Target, a tetratricopeptide repeat protein from Alphaproteobacteria: MRARLATAVLVTFMAFGAGGAYGAGSDTTTALTPAEVRAQLASAEGLIRQQNYRDAIQVLNQVVESSPREADAYNLLGFSYRKSKDFNRAERNYKRALRLNPEHKGAIEYYGELFIETDRREKAEGMLAKLETLCPSGCSELDQLRKALAGGQTSSADWPSDGS

Starting design, a 73-residue minibinder: SDEEEDEAIENELDNLFDAIVMAVLALVKAIAAGSSSSTIRRLARRLRRLQRRNRALAERSERNQARHARRRQ

Folding the sequences together gives this model.
């Protein structure tokens, strides 16, 4: 069998949000650059701070479609679905974040909080133990999960690590 | 079939996740209890073995998904 040469197709960015309305040839997907991924993640975090989980999920789904190995995006999807009470989708996304980055402290914390909210306390304690190994000098994720286990409180809609 | 293989891999990844969580908890508890160094080393070795298997299986899953995408296009 002979190898085929793939012809490169020039991909034009349509920066206008309604550009997909002319669907007859507009389905071309363009990979996001790393800077664009960071911008989209920051946009989703802003929507989460406003408790706009529906729009955050839409943005994050676009990120993972273009960048299926972006663990931060799956973590934020897990958070947004958990706050929307979709615990099944939340868990699937946290698992994917942790498969991509097993030391993702945010995902470990938030998955631990999901375990508390779904009455799986022993697994939440396992996530706390994991944070203890990752944060021997302490970290905000460890403090938040420890507090949730002690008082039954879970993370609010506000980001606990927004230290800016 | 490809779907059956993918589902089996996903189920095993879920089992490995649970095993790793419990292995971390056991190790931390043993350290806090002042268990012998041989016990701690054995628990740490078990945890590393589970983590290595999980990474290998996750990489196999990604290779299979890349293969499936090439078949579609």
């Amino acid at each position: 069998m002979r190898a085929r040469l793939a012809t490169a197709v020039l991909v034009t960015f349509m920066a206008f949000g309604a550009g997909g309305a002319y669907g007859a040839g507009s389905d071309t997907t363009t990979a996001l650059t790393p800077a664009e991924v960071r911008a989209q993640l920051a946009s989703a975090e802003g929507l989460i701070r406003q408790q706009n989980y529906r729009d955050a999920i839409q943005v994050l789904n676009q990120v993972v479609e273009s960048s299926p190995r972006e663990a931060d995006a799956y973590n934020l999807l897990g958070f947004s679905y958990r706050k929307s009470k979709d615990f099944n989708r939340a868990e699937r996304n946290y698992k994917r974040a942790l498969r991509l980055n097993p030391e993702h402290k945010g995902a470990i914390e938030y998955y631990g909080e999901l375990f508390i909210e779904t009455d799986r306390r022993e697994k939440a304690e396992g996530m706390l133990a994991k944070l203890e190994t990752l944060c021997p000098s302490g970290c905000s994720e460890l403090d938040q999960l420890r507090k949730a286990l002690a008082g039954g409180q879970t993370s609010s809609a506000d980001w606990p690590s927004d230290g800016s | 079939s490809d779907e059956e293989e993918d589902e089996a891999i996903e189920n095993e990844l879920d089992n490995l996740f649970d095993a790793i969580v419990m292995a971390v908890l056991a190790l931390v508890k043993a350290i806090a209890a002042g268990s012998s160094s041989s016990t701690i080393r054995r628990l740490a070795r078990r945890l590393r073995r589970l983590q290595r298997r999980n990474r290998a299986l996750a990489e196999r899953s990604e290779r299979n998904q890349a293969r499936h995408a090439r078949r579609r296009q």

The binder's first helix lay across a largely helical site, where the target's basic K95, R99 and K123 bordered a hydrophobic patch formed by L98, Y111 and M127. It continued over the target's small G126 and A129, while the second helix reached R69 in a target loop. All structures and changes in binding were computed, not measured.

## Variant 1: E62L

Binder E62, on the second helix, formed a salt bridge with target R69. Leucine here was predicted to strengthen binding, and this variant became the reference. L62 packed against target R69 and L100, while binder E59 took over the salt bridge and binder A58 met target R99. The design probably gained nonpolar contact without sacrificing charge pairing.

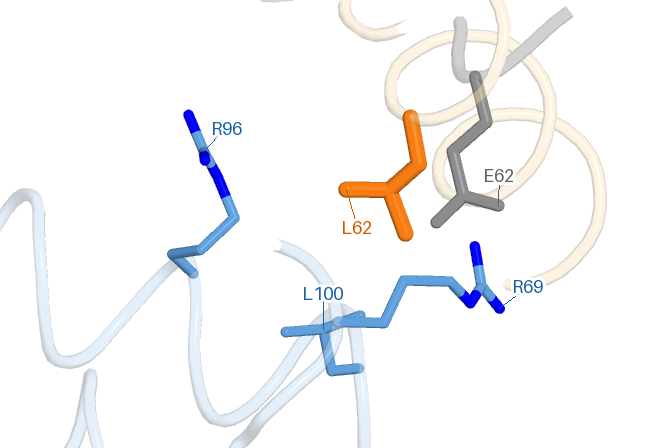
E62L, with the old side chain in gray, the new one in orange, and target R69, R96 and L100 in blue. Only one of the repeated predictions is pictured each time, with dashes for its possible hydrogen bonds; a bond that most other predictions lack is treated as absent in the text.

## Variant 2: D18Q and Q51V

On the first helix, D18 paired with target K123; on the second, Q51 had no consistent partner. Predicted affinity was far lower with both replaced, and the binder could not be placed reliably. Losing the salt bridge may have mattered, but the two effects were not separable.

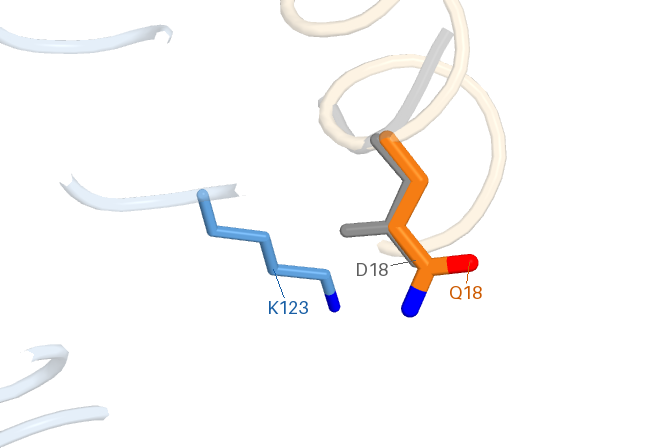
D18Q near target K123, with the variant laid onto the reference pose.

## Variant 3: Q51I

Binder Q51, which lacked a lasting target contact, was next replaced alone. Isoleucine was predicted to be strongly deleterious. It did not engage the target either, so the contacts left the loss unexplained.

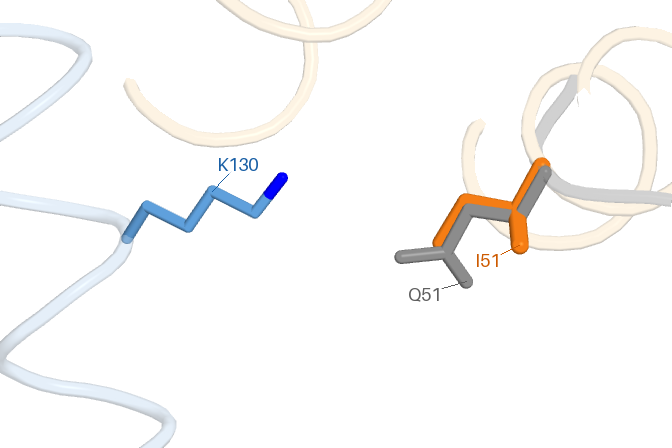
Q51I, shown with target K130.

## Variant 4: L13W

L13, on the first helix, rested against target R99. The tryptophan variant was expected to be a much weaker binder. W13 reached target K95, L98 and R99, but the binder shifted. Although its E10 gained a salt bridge to target R96, its D14 and A58 lost target R99, and its F17 lost target F115. The bulky ring apparently displaced its neighbors.

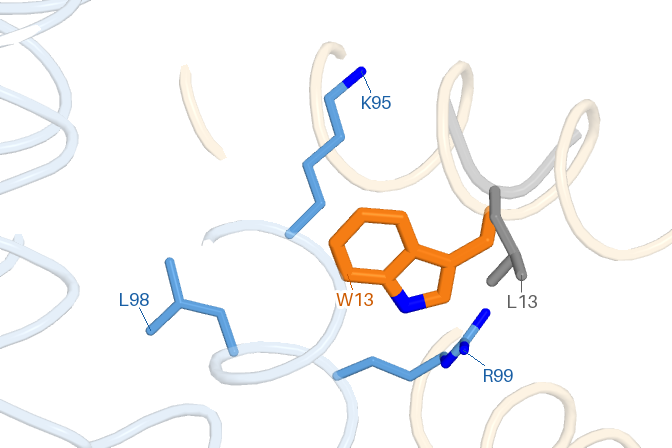
L13W beside target K95, L98 and R99.

## Variant 5: V21I and V24T

Along the first helix, V21 lay on target K123 and G126, and V24 on target A129 and K130. Together the substitutions raised predicted affinity, and both were carried forward. Each position kept its partners, and binder L25 gained contact with target A129. A closer fit over this flat surface seemed plausible, though neither substitution could be credited alone.

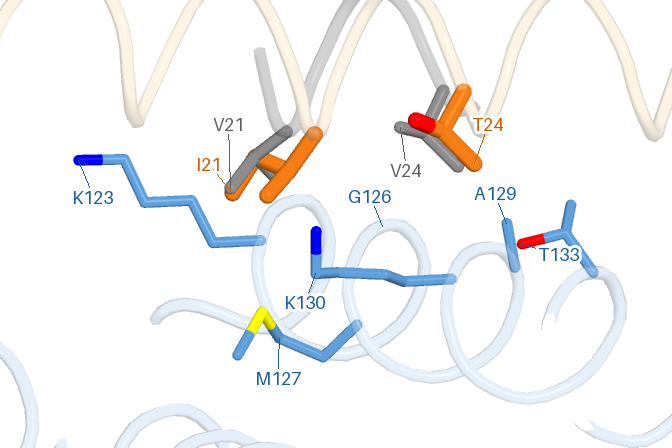
V21I and V24T facing target K123, G126, M127, A129, K130 and T133.

## Variant 6: Q73R

The binder's terminal Q73 made no persistent contact with the target. Arginine was predicted to be neutral and was not retained. It found no stable partner either, which probably explained the lack of effect.

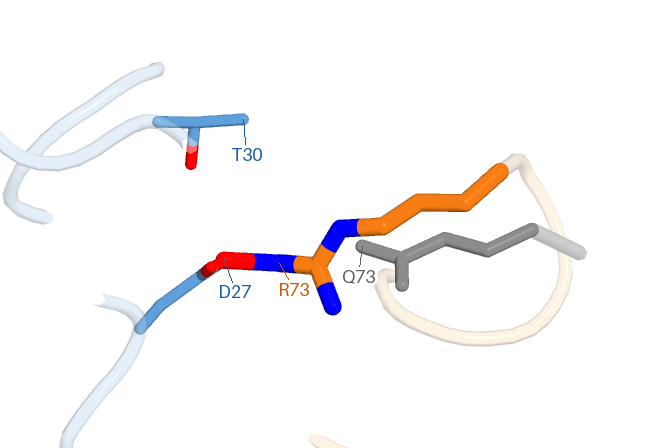
Q73R with target D27 and T30, the old binder laid onto the new pose.

## Variant 7: N15R

N15 sat on the first helix without engaging the target. Predicted affinity was essentially unchanged with arginine, and the reference stood. R15 also stayed out of the interface, where its charge presumably mattered little.

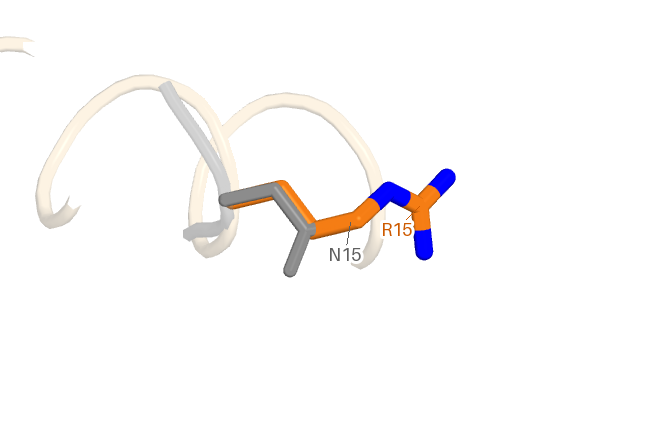
N15R, with no target residue near enough to draw.

## Variant 8: A33S and A58T

A33, on the first helix, had no regular target contact, while A58, on the second, grazed target R99. By the model, the double variant was about as likely to bind, and it was not kept. S33 remained unengaged and T58 packed against target R99. Target F115 exchanged binder F17 for I21, and binder L25 lost target A129, so gains and losses may have cancelled.

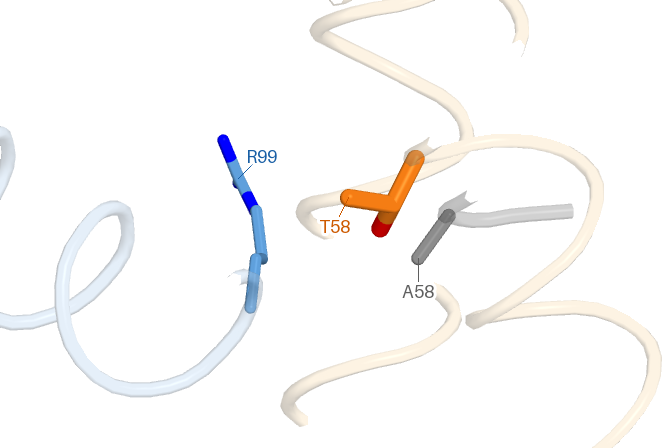
A58T next to target R99.

## Variant 9: I21F and E59A

Binder I21 covered target K123 and G126, and binder E59 paired with target R69. These substitutions were predicted to weaken binding. The binder adopted a different pose, with its F21 against target F13, F115, K123 and M127, and its A59 without a partner. The ring may have been too large for the original seat, or the lost salt bridge may have been responsible.

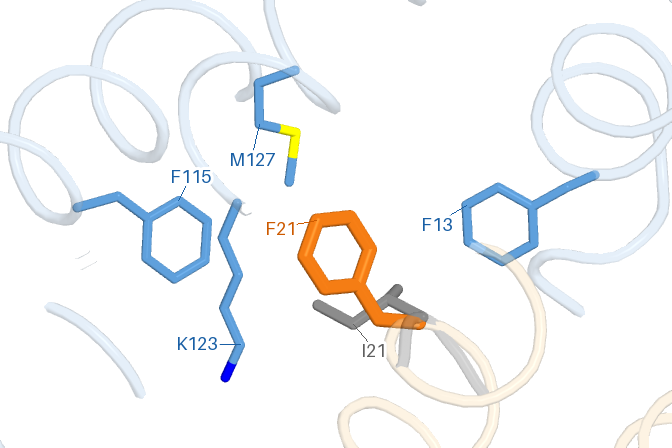
I21F with target F13, F115, K123 and M127, the old binder laid onto the new pose.

## Variant 10: F17M

F17, midway along the first helix, touched target L98, Y111, F115 and M127. Methionine gave higher predicted affinity and entered the reference. M17 lay against target K95, as did binder D14, while binder I21 gained target F115 and binder L25 lost target A129. The contacts did not readily explain a gain from giving up that hydrophobic packing; perhaps the flexible side chain let its neighbors settle better.

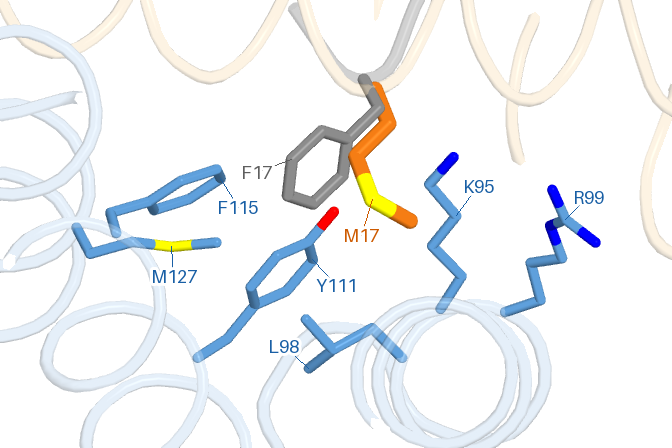
F17M among target K95, L98, R99, Y111, F115 and M127.

## Variant 11: L13A

Binder L13 still leaned on target R99. Shortening it to alanine was predicted to weaken binding sharply. A13 kept that contact, but binder L62 lost target L100. Leucine probably covered the arginine's aliphatic stem more fully and supported the adjacent packing.

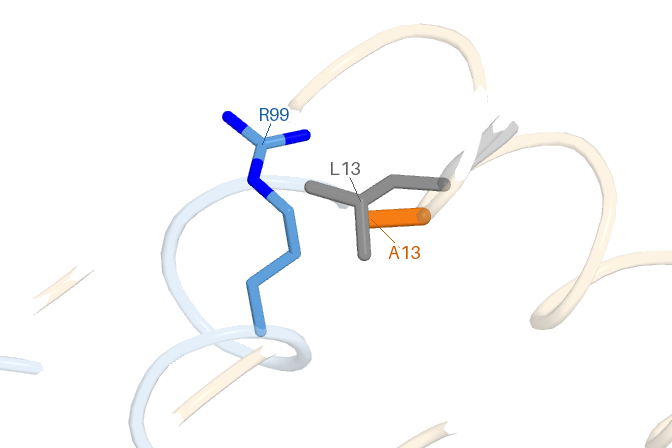
L13A opposite target R99.

## Variant 12: D14P

D14, on the first helix, formed salt bridges with target K95 and R99. With proline, the design was far less likely to bind, by the model. P14 only brushed target K95. Both charge pairs were gone, and proline, lacking a backbone amide hydrogen, may also have disturbed the helix.

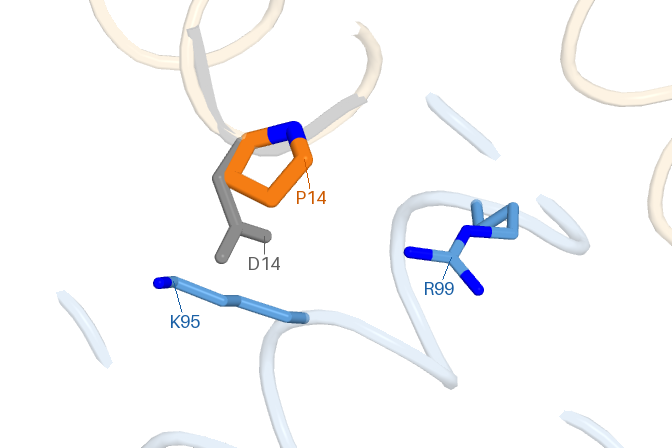
D14P with target K95 and R99.

## Variant 13: D18W and V28R

Binder D18 paired with target K123, and V28, farther along the same helix, touched target A129. The combination was predicted to be highly deleterious, and no dependable binding geometry emerged. As in variant 2, D18 had been removed, suggesting that its charge mattered, although it was never changed alone.

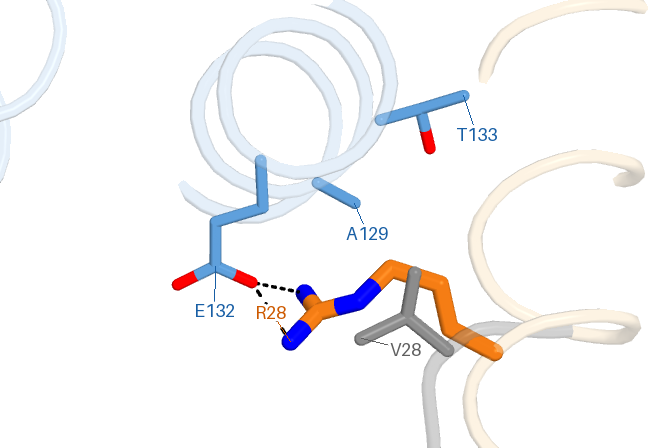
V28R, shown with target A129, E132 and T133.

## Variant 14: A58V and Q65E

On the second helix, A58 just reached target R99, and Q65 had no steady partner. This variant was expected to be a stronger binder and became the reference. V58 packed against target R99, and E65 formed a salt bridge with target R96. Either could have helped, since the target's arginines offered both nonpolar stems and charged tips.

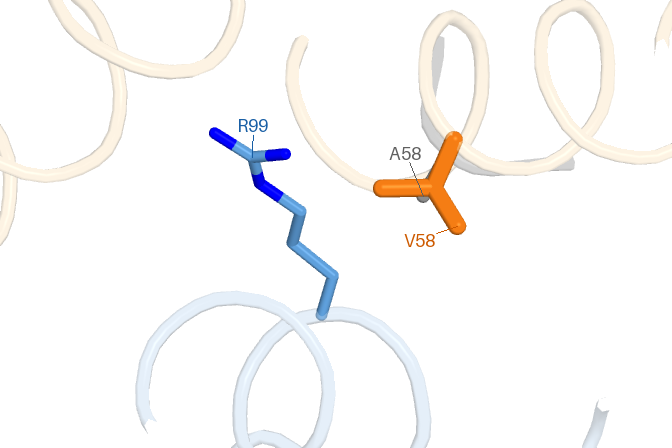
A58V beside target R99.

## Variant 15: D14W and L25T

Binder D14 bridged target K95 and R99, while binder L25 lay over target E125 and G126. Predicted affinity was much lower after these substitutions. In a different pose, W14 met target Y111 and M127, and T25 touched target T133 and hydrogen-bonded to its backbone. Removing the acidic anchor, the leucine packing or both probably undid the original alignment.

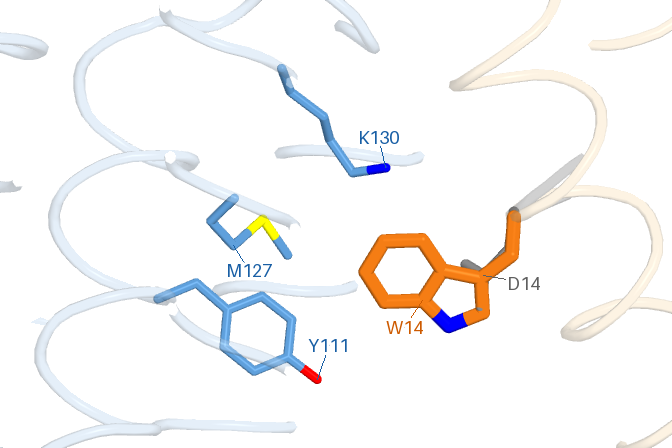
D14W with target Y111, M127 and K130, the old binder laid onto the new pose.

## Variant 16: M17W

Binder M17 rested on target K95. Tryptophan was predicted to weaken binding greatly. It reached target L98, Y111 and M127, much as phenylalanine had, while binder I21 lost target K123. Both aromatics fared worse than methionine, suggesting that a rigid ring here hindered the seating of the helix.

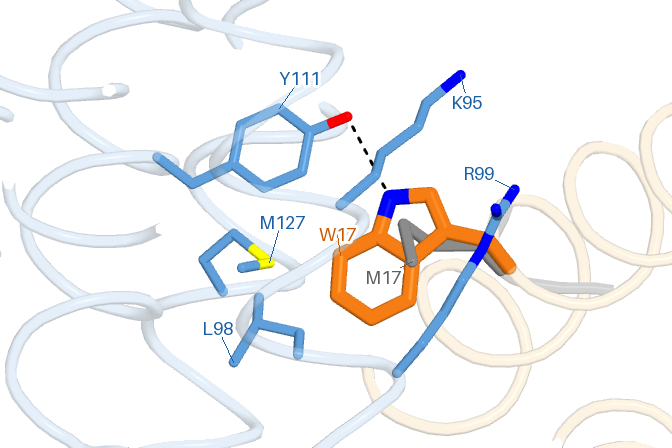
M17W among target K95, L98, R99, Y111 and M127.

## Variant 17: I21V and E65W

Binder I21 contacted target F115, K123, G126 and M127, and binder E65 paired with target R96. A far weaker binder was expected from this pair of substitutions. V21 no longer reached target F115, W65 traded the salt bridge for contact with target P68, and binder E10 lost its bridge to target R99. Reduced packing and lost charge pairs could both have contributed.

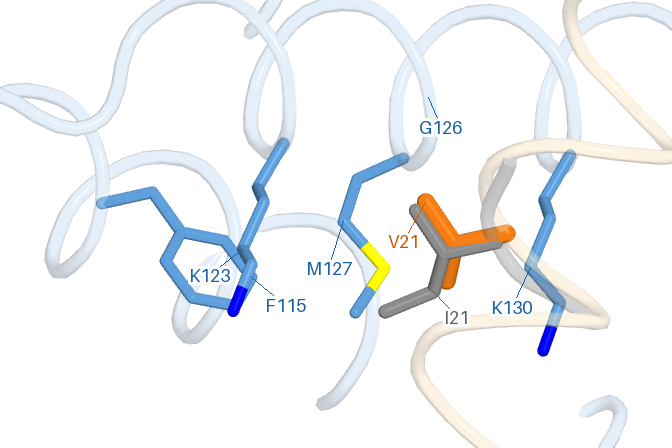
I21V facing target F115, K123, G126, M127 and K130.

## The resulting design

The best design was variant 14, carrying F17M, V21I, V24T, A58V, E62L and Q65E. Its predicted affinity was far higher than that of the start, and its interface was modelled with confidence.

Final sequence: SDEEEDEAIENELDNLMDAIIMATLALVKAIAAGSSSSTIRRLARRLRRLQRRNRALVERSLRNEARHARRRQ

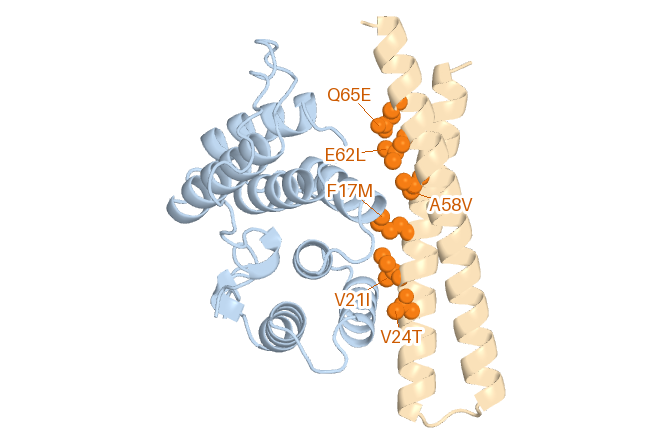
The final complex, with the target in pale blue, the binder in pale orange and the side chains that differ from the start as orange spheres.

The predictions favored acidic side chains facing the target's basic residues: binder E10 with target R99, binder D14 with target K95 and R99, binder D18 with target K123, and binder E65 with target R96. Between these pairs they favored medium-sized nonpolar side chains. Binder L13, V58 and L62 covered the surface around target R69, R99 and L100, flexible binder M17 lay along target K95, and binder I21 fitted against target F115, K123, G126 and M127. Binder M22, T24, L25 and V28 extended the interface along the target helix from E122 to K130.

The predictions argued against aromatics at binder positions 13 and 17, alanine at 13, proline at 14 and, for unclear reasons, isoleucine at 51. Paired substitutions also cautioned, less conclusively, against a ring at 21 and against removing the acids at 18 or 65. Overall, matched charges and moderate bulk were predicted to suit this target better than large rings, even where those rings touched more of its surface.